A surface where charged side chains, hydroxyl groups and aromatic rings lie close together posed a problem of balance: a binder had to cover nonpolar atoms without leaving polar groups cut off from both water and a partner. The target was a HeH/LEM domain from Streptococcus. All structures and binding effects described here were computed, and none was measured.

Target sequence: MNKYRSTVDFTSRAEGVSCSEGQIVELDGAVANQINDKASEKFPDYAPFLELVERKKQTVADIKKALEEKGIDYPSKATKEELLALLVE

Starting minibinder, 80 residues: GRIRMRPLLDEDAFVLEYEEGKRRVYVYAEKTPDGKGWRLTRIVVVDGEPRVDAEYDANVRSVREAVEVARRFLEERLRQ

Backbone model:
Amino acid sequence: MNKYRSTVDFTSRAEGVSCSEGQIVELDGAVANQINDKASEKFPDYAPFLELVERKKQTVADIKKALEEKGIDYPSKATKEELLALLVE
Amino acid sequence: GRIRMRPLLDEDAFVLEYEEGKRRVYVYAEKTPDGKGWRLTRIVVVDGEPRVDAEYDANVRSVREAVEVARRFLEERLRQ
């Protein structure tokens, strides 16, 4: 999940999100994008409602776990970039 | 008093929340059918006394105009 700051008070029931202005919330990037898209459509003068504060860092361990879940072998000396390339296919 | 606008994204609407002392005033607004403005549909006043819950029917062109309408209503209604 990423961290976002809310720029206005708002409620978005479809995602189950309700924020106060200035509140820091943790949301998946896809969820935040859905909210900001609706905000831009319906309240363009006040959009975006969520501003990215901190992106979740993907670690080498996270990438290795994902490869193992897919059953993909990887070299023990692979760099982060090499591991990511295997995961994307 | 402080006024805060709260968009309700799934309903093409917003609520103005106004707080003065113990009073809270909520003004409900929804997008007009032509999409060019807002129709104020309901005003609710809560202050520990009998709740005032009034239907309202005014069209405004902006959130700022909605604030002005809410202020006038509050001043006139609550003096009584």

Each candidate was made from the best design so far and compared with it.

With R6->N and D12->W engineered into it, the binder was predicted to be a looser partner for the target. The substitutions removed a positive charge from its first strand and a negative charge from its second. Neither this candidate nor the starting design could be placed reliably on the target, so no contact explained the result.

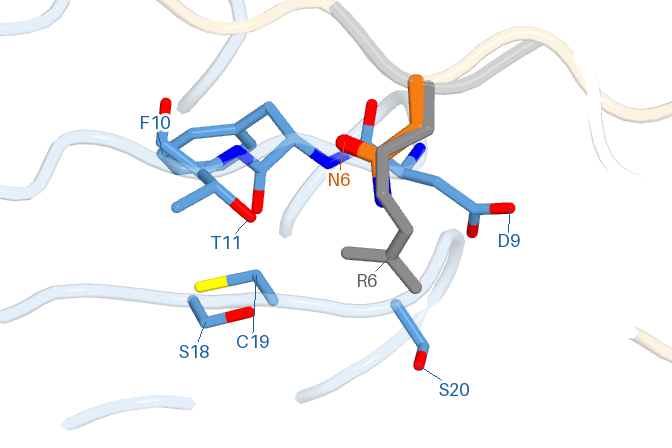
R6->N near target D9, F10, T11 and S18, with the old side chain in gray, the new one in orange and target residues in blue. Each close-up shows one of several predicted models, with close polar atoms joined by dashes; a bond that most other predictions lack is treated as absent in the text.

The next candidate carried R4->L and E11->T, and its predicted affinity worsened. A nonpolar side chain replaced a charge on the first strand, and a small polar one replaced a charge in the following loop. The binding geometry remained uncertain.

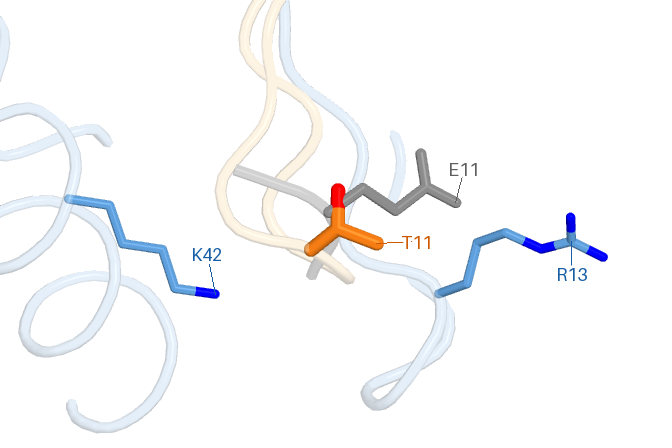
E11->T with target R13 and K42.

The pair R4->Y and D12->Q amounted to a downgrade in modelled binding. Both exchanged a charged strand residue for a neutral one able to hydrogen-bond, but no dependable arrangement of the two proteins emerged.

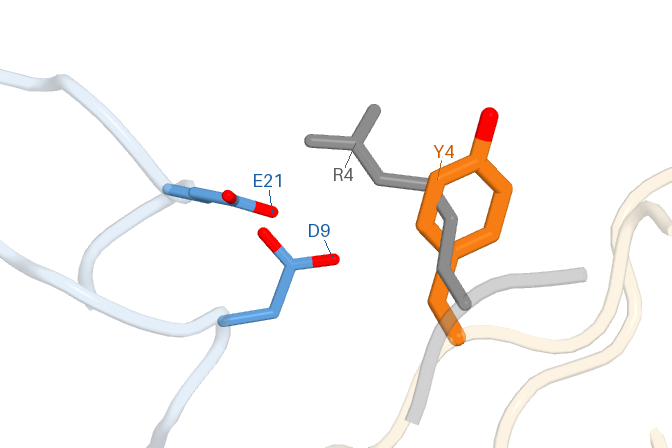
R4->Y with target D9 and E21.

The R6->G and E11->L substitutions compromised predicted affinity. Glycine generally destabilizes strands, and leucine made the loop more hydrophobic, but without a trustworthy model of the complex neither could be blamed.

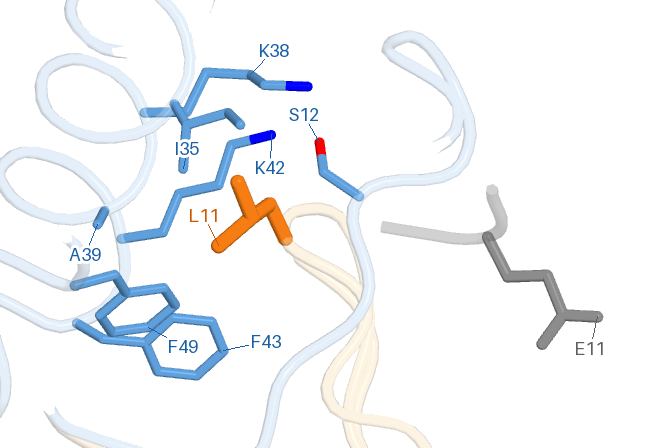
E11->L near target I35, K38, F43 and F49, with the old binder superimposed on the new pose.

Following D12->P, the complex showed impaired binding in the prediction. Proline lacks a backbone NH and is usually a poor fit for a strand, although the interface was again too uncertain to interpret. The starting design remained the best so far.

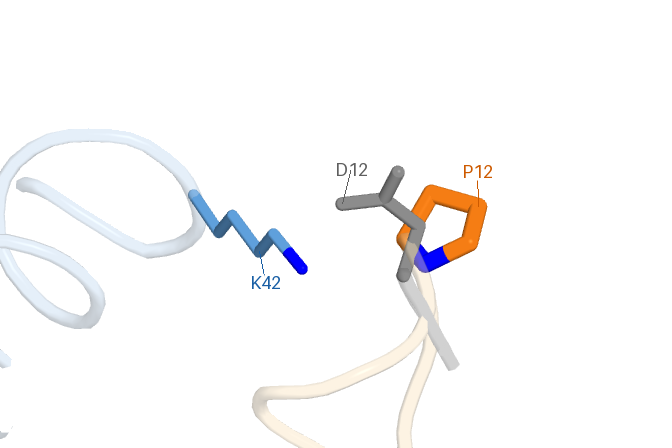
D12->P with target K42.

Once P7->A was introduced, the binder was predicted to be a far tighter partner, and it took up a well-defined position. Binder A7, on the first strand, formed main-chain hydrogen bonds with the backbone of target D9 and T11 and rested against target F43 and F49. Removing the proline ring freed an NH, which probably let this strand pair with the target's, while the methyl group suited the aromatic surface. A7 was carried forward.

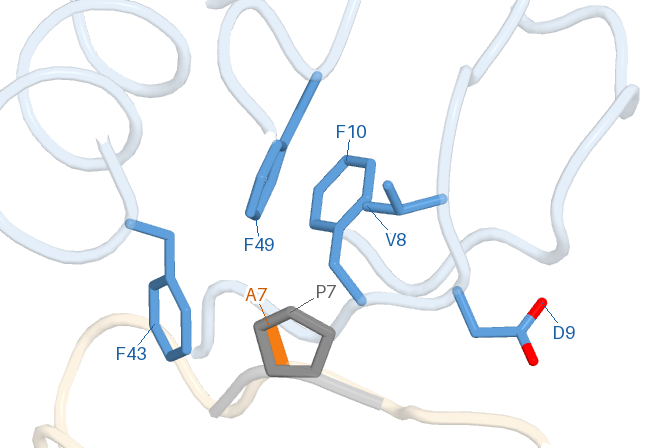
P7->A with target D9, F10, F43 and F49.

A7->V came next, and computed affinity was roughly maintained. Valine kept alanine's contacts and also reached target F10. Binder R6 gained a hydrogen bond to target T11, and binder L9 and K31 gained contacts with target K42, but binder F14 left target F43. The position apparently had room for a slightly larger side chain, without net benefit, and A7 stayed.

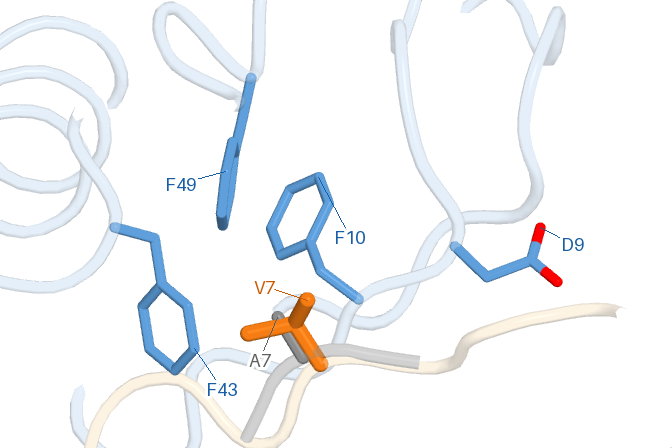
A7->V with target D9, F10, F43 and F49.

Together, M5->L and E17->M represented a large upgrade to predicted binding. On the first strand, M5 had lain against target Y46, whereas L5 only grazed target D9. On the second, E17 had made no persistent contact, and M17 likewise just brushed D9. Elsewhere, binder R6 gained a hydrogen bond to target T11, binder R64 met target D45, and binder V63 parted from target Y46. The benefit may have come from a reseating of the binder, and it could not be assigned to either substitution alone. Both were carried forward.

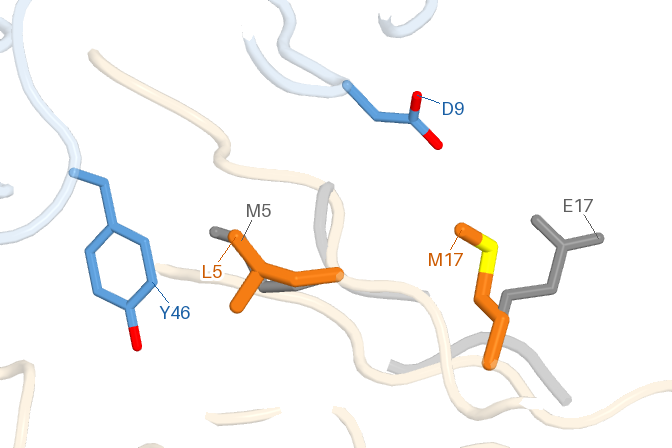
M5->L and E17->M with target D9 and Y46.

The K36->R and Y56->R substitutions left predicted affinity about where it was. These positions, in a loop and on the fifth strand, had no lasting contact with the target before or after, and neither arginine was kept.

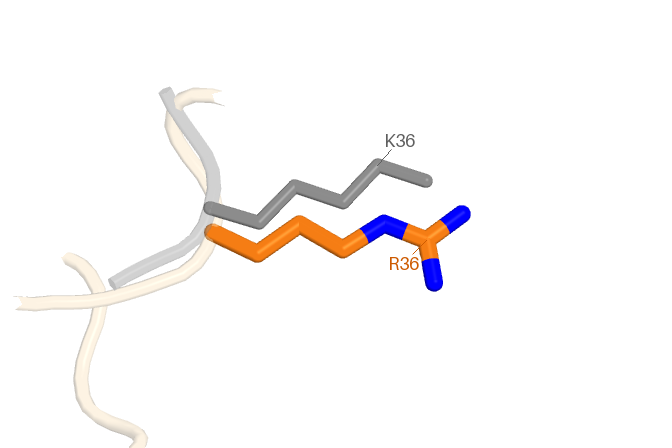
K36->R, with no target residue near enough to draw.

Following E11->F and F14->L, modelled binding was severely impaired. Binder E11 had formed a salt bridge with target R13, and F14, on the second strand, had leaned on target F43. The candidate could no longer be positioned with confidence. Losing the charge, the aromatic ring at position 14, or both might have been responsible.

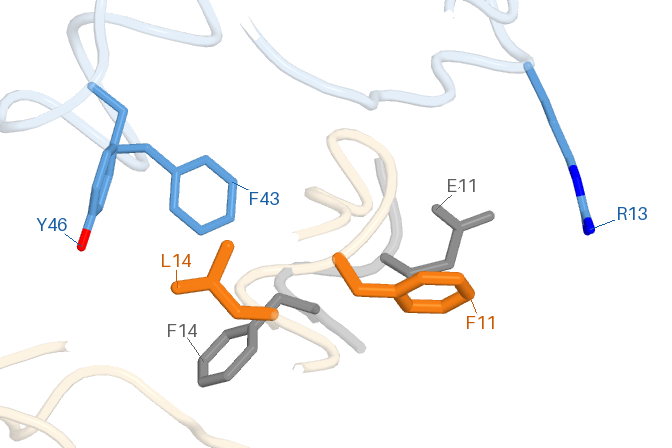
E11->F and F14->L with target R13, F43 and Y46.

With F14->M alone, the binder was expected to be a much looser partner. Methionine still touched target F43, but binder V63 shifted from that residue to target Y46, and binder R6 lost its packing against target F10 and its hydrogen bond to the backbone of target C19. This suggested that the rigid ring helped hold the interface in alignment in a way that a flexible chain could not.

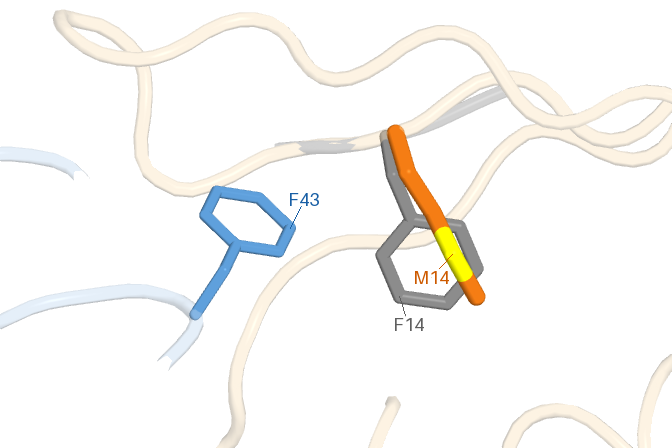
F14->M with target F43.

Another candidate combined D10->N and E11->F, and predicted affinity worsened sharply. In the binder's loop, D10 had hydrogen-bonded to the backbone of target R13 and A14 and formed a salt bridge with target K38. N10 instead hydrogen-bonded to target S12, K38 and K42. F11 gave up the salt bridge to R13 and settled among target residues including F10, I35, F43 and F49, while binder R6 lost contacts with target F10 and S18. Extensive new hydrophobic contact apparently failed to make up for the polar interactions lost.

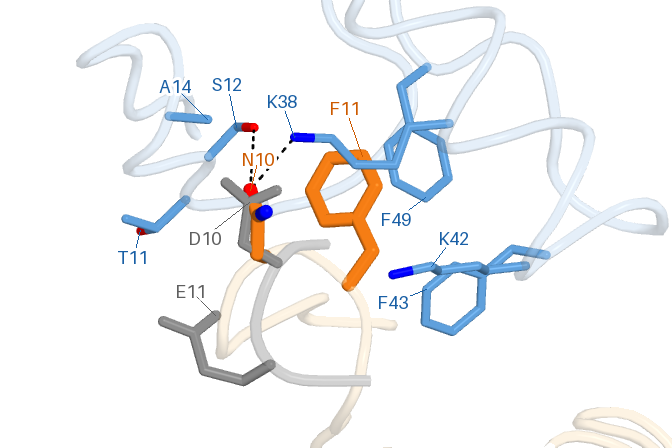
D10->N and E11->F with target S12, A14, K38, F43 and F49.

D10->E proved a large downgrade to computed binding. Glutamate retained the salt bridge with target K38 and, like aspartate, sat near the negative charge of target E15. However, it lay against target S12, R13 and A14 without aspartate's hydrogen bonds to the backbone, and binder R6 lost contacts with target F10 and C19. Charge alone therefore seemed insufficient, and the extra methylene probably carried the carboxylate past the backbone NH groups at the start of the target's short helix.

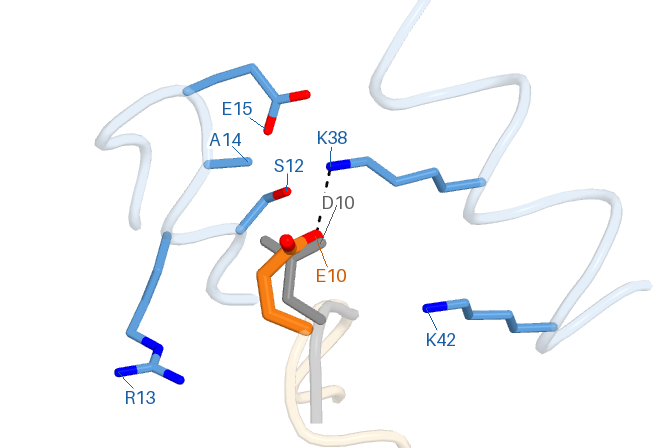
D10->E with target R13, A14, E15 and K38.

The E55->V substitution essentially spared predicted affinity. Neither side chain at this fifth-strand position engaged the target consistently, and the best design so far kept E55.

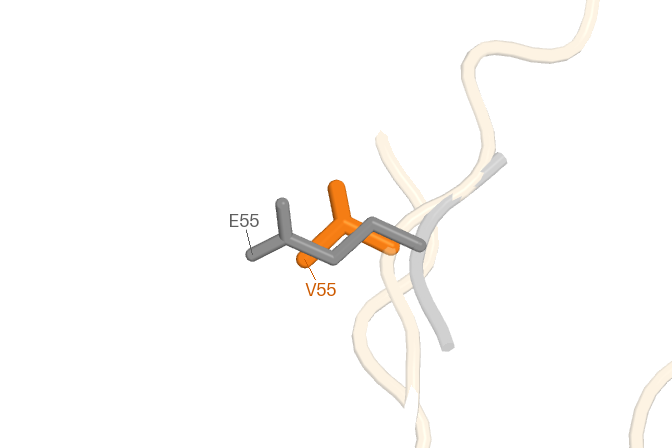
E55->V, with no target residue within drawing distance.

After D10->N and E11->Y, the complex showed greatly impaired binding in the model. Here N10 preserved the hydrogen bonds to the backbone of target R13 and A14, and Y11 hydrogen-bonded to R13, but the salt bridges to target K38 and R13 were gone. Binder R6 also lost its hold on target F10 and T11. Neutral hydrogen bonds seemed a poor replacement for the charge pairs, although neither substitution was tested alone.

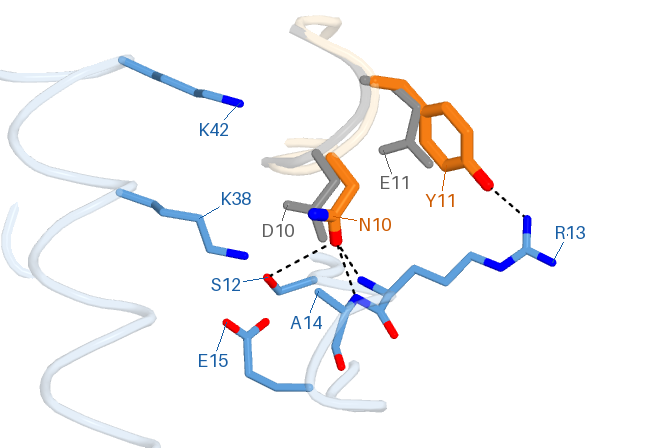
D10->N and E11->Y with target S12, R13, A14 and K38.

When R4->H was built in, the binder became a looser predicted partner. The arginine's salt bridge with target D9 gave way to packing against D9 and hydrogen bonds with target D9 and E21. Binder L5 gained a main-chain hydrogen bond with D9, but binder R6 lost its contacts with target F10 and T11. A shorter, mostly uncharged side chain probably suited this acidic patch less well.

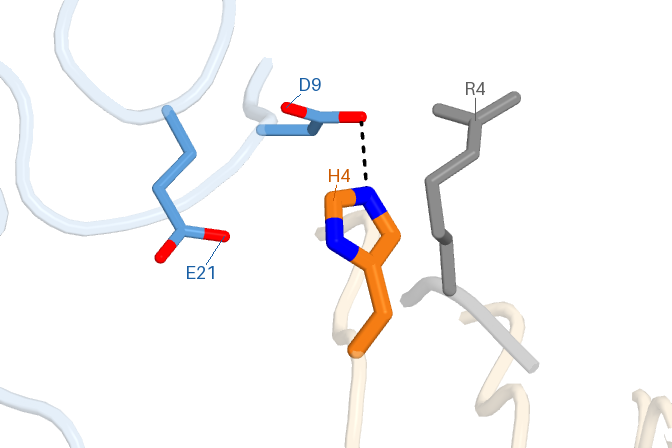
R4->H with target D9 and E21.

For L40->V, computed affinity worsened. Neither residue at this fourth-strand position made a stable contact with the target, yet binder R6 lost interactions with target F10 and S18, while binder E11 and V63 gained packing against target R13 and Y46, respectively. The smaller side chain may have disturbed the binder's own packing, but the contacts did not establish a cause.

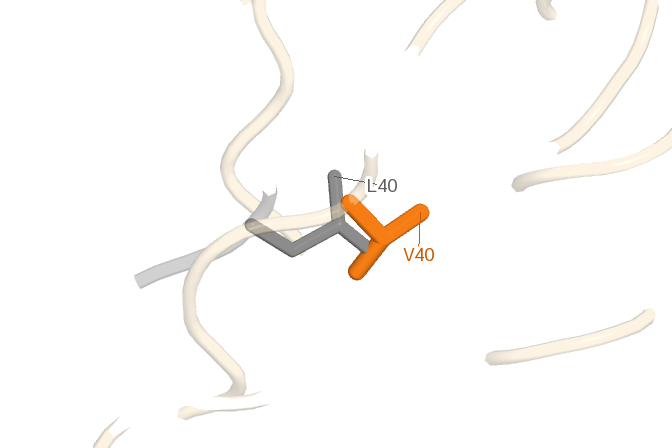
L40->V, with no target residue close enough to show.

The best design overall carried M5->L, P7->A and E17->M. It was predicted to bind far better than the starting design, through a confidently modelled interface.

Final sequence: GRIRLRALLDEDAFVLMYEEGKRRVYVYAEKTPDGKGWRLTRIVVVDGEPRVDAEYDANVRSVREAVEVARRFLEERLRQ

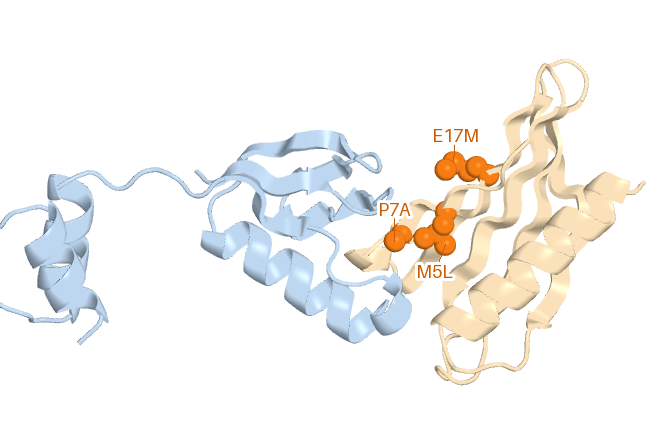
The whole final complex, with the target in pale blue, the binder in pale orange and the side chains that differ from the start as orange spheres.

The predictions favored a binder whose first strand and adjoining loop paired with the target backbone at D9 and T11. This called for a small nonpolar residue with a free NH at binder position 7, where alanine or valine served and proline did not. Binder L9 extended the pairing and joined A7 against target F43 and F49. Phenylalanine was preferred to methionine at binder position 14, and the binder's helix added V63, R64 and V67 against target F43, D45 and Y46, respectively, although L9 and these helix residues were never varied. Binder L5 and M17 were favored as a pair despite little direct contact.

Around this nonpolar center, the predictions favored charged residues of suitable reach. Binder R4 paired with target D9, and the short carboxylate of binder D10 met both target K38 and the backbone of target R13 and A14. Binder E11 and D12 formed salt bridges with target R13 and K42, although their separate contributions were not isolated in this complex. Binder R6 hydrogen-bonded to target F10, T11, S18 and C19, and part of its contact network was lost in every weaker candidate that could be placed on the target. The predictions disfavored neutralizing the acidic loop, even in exchange for aromatic contact, as well as lengthening D10, replacing R4 with histidine, removing the F14 ring and shortening L40.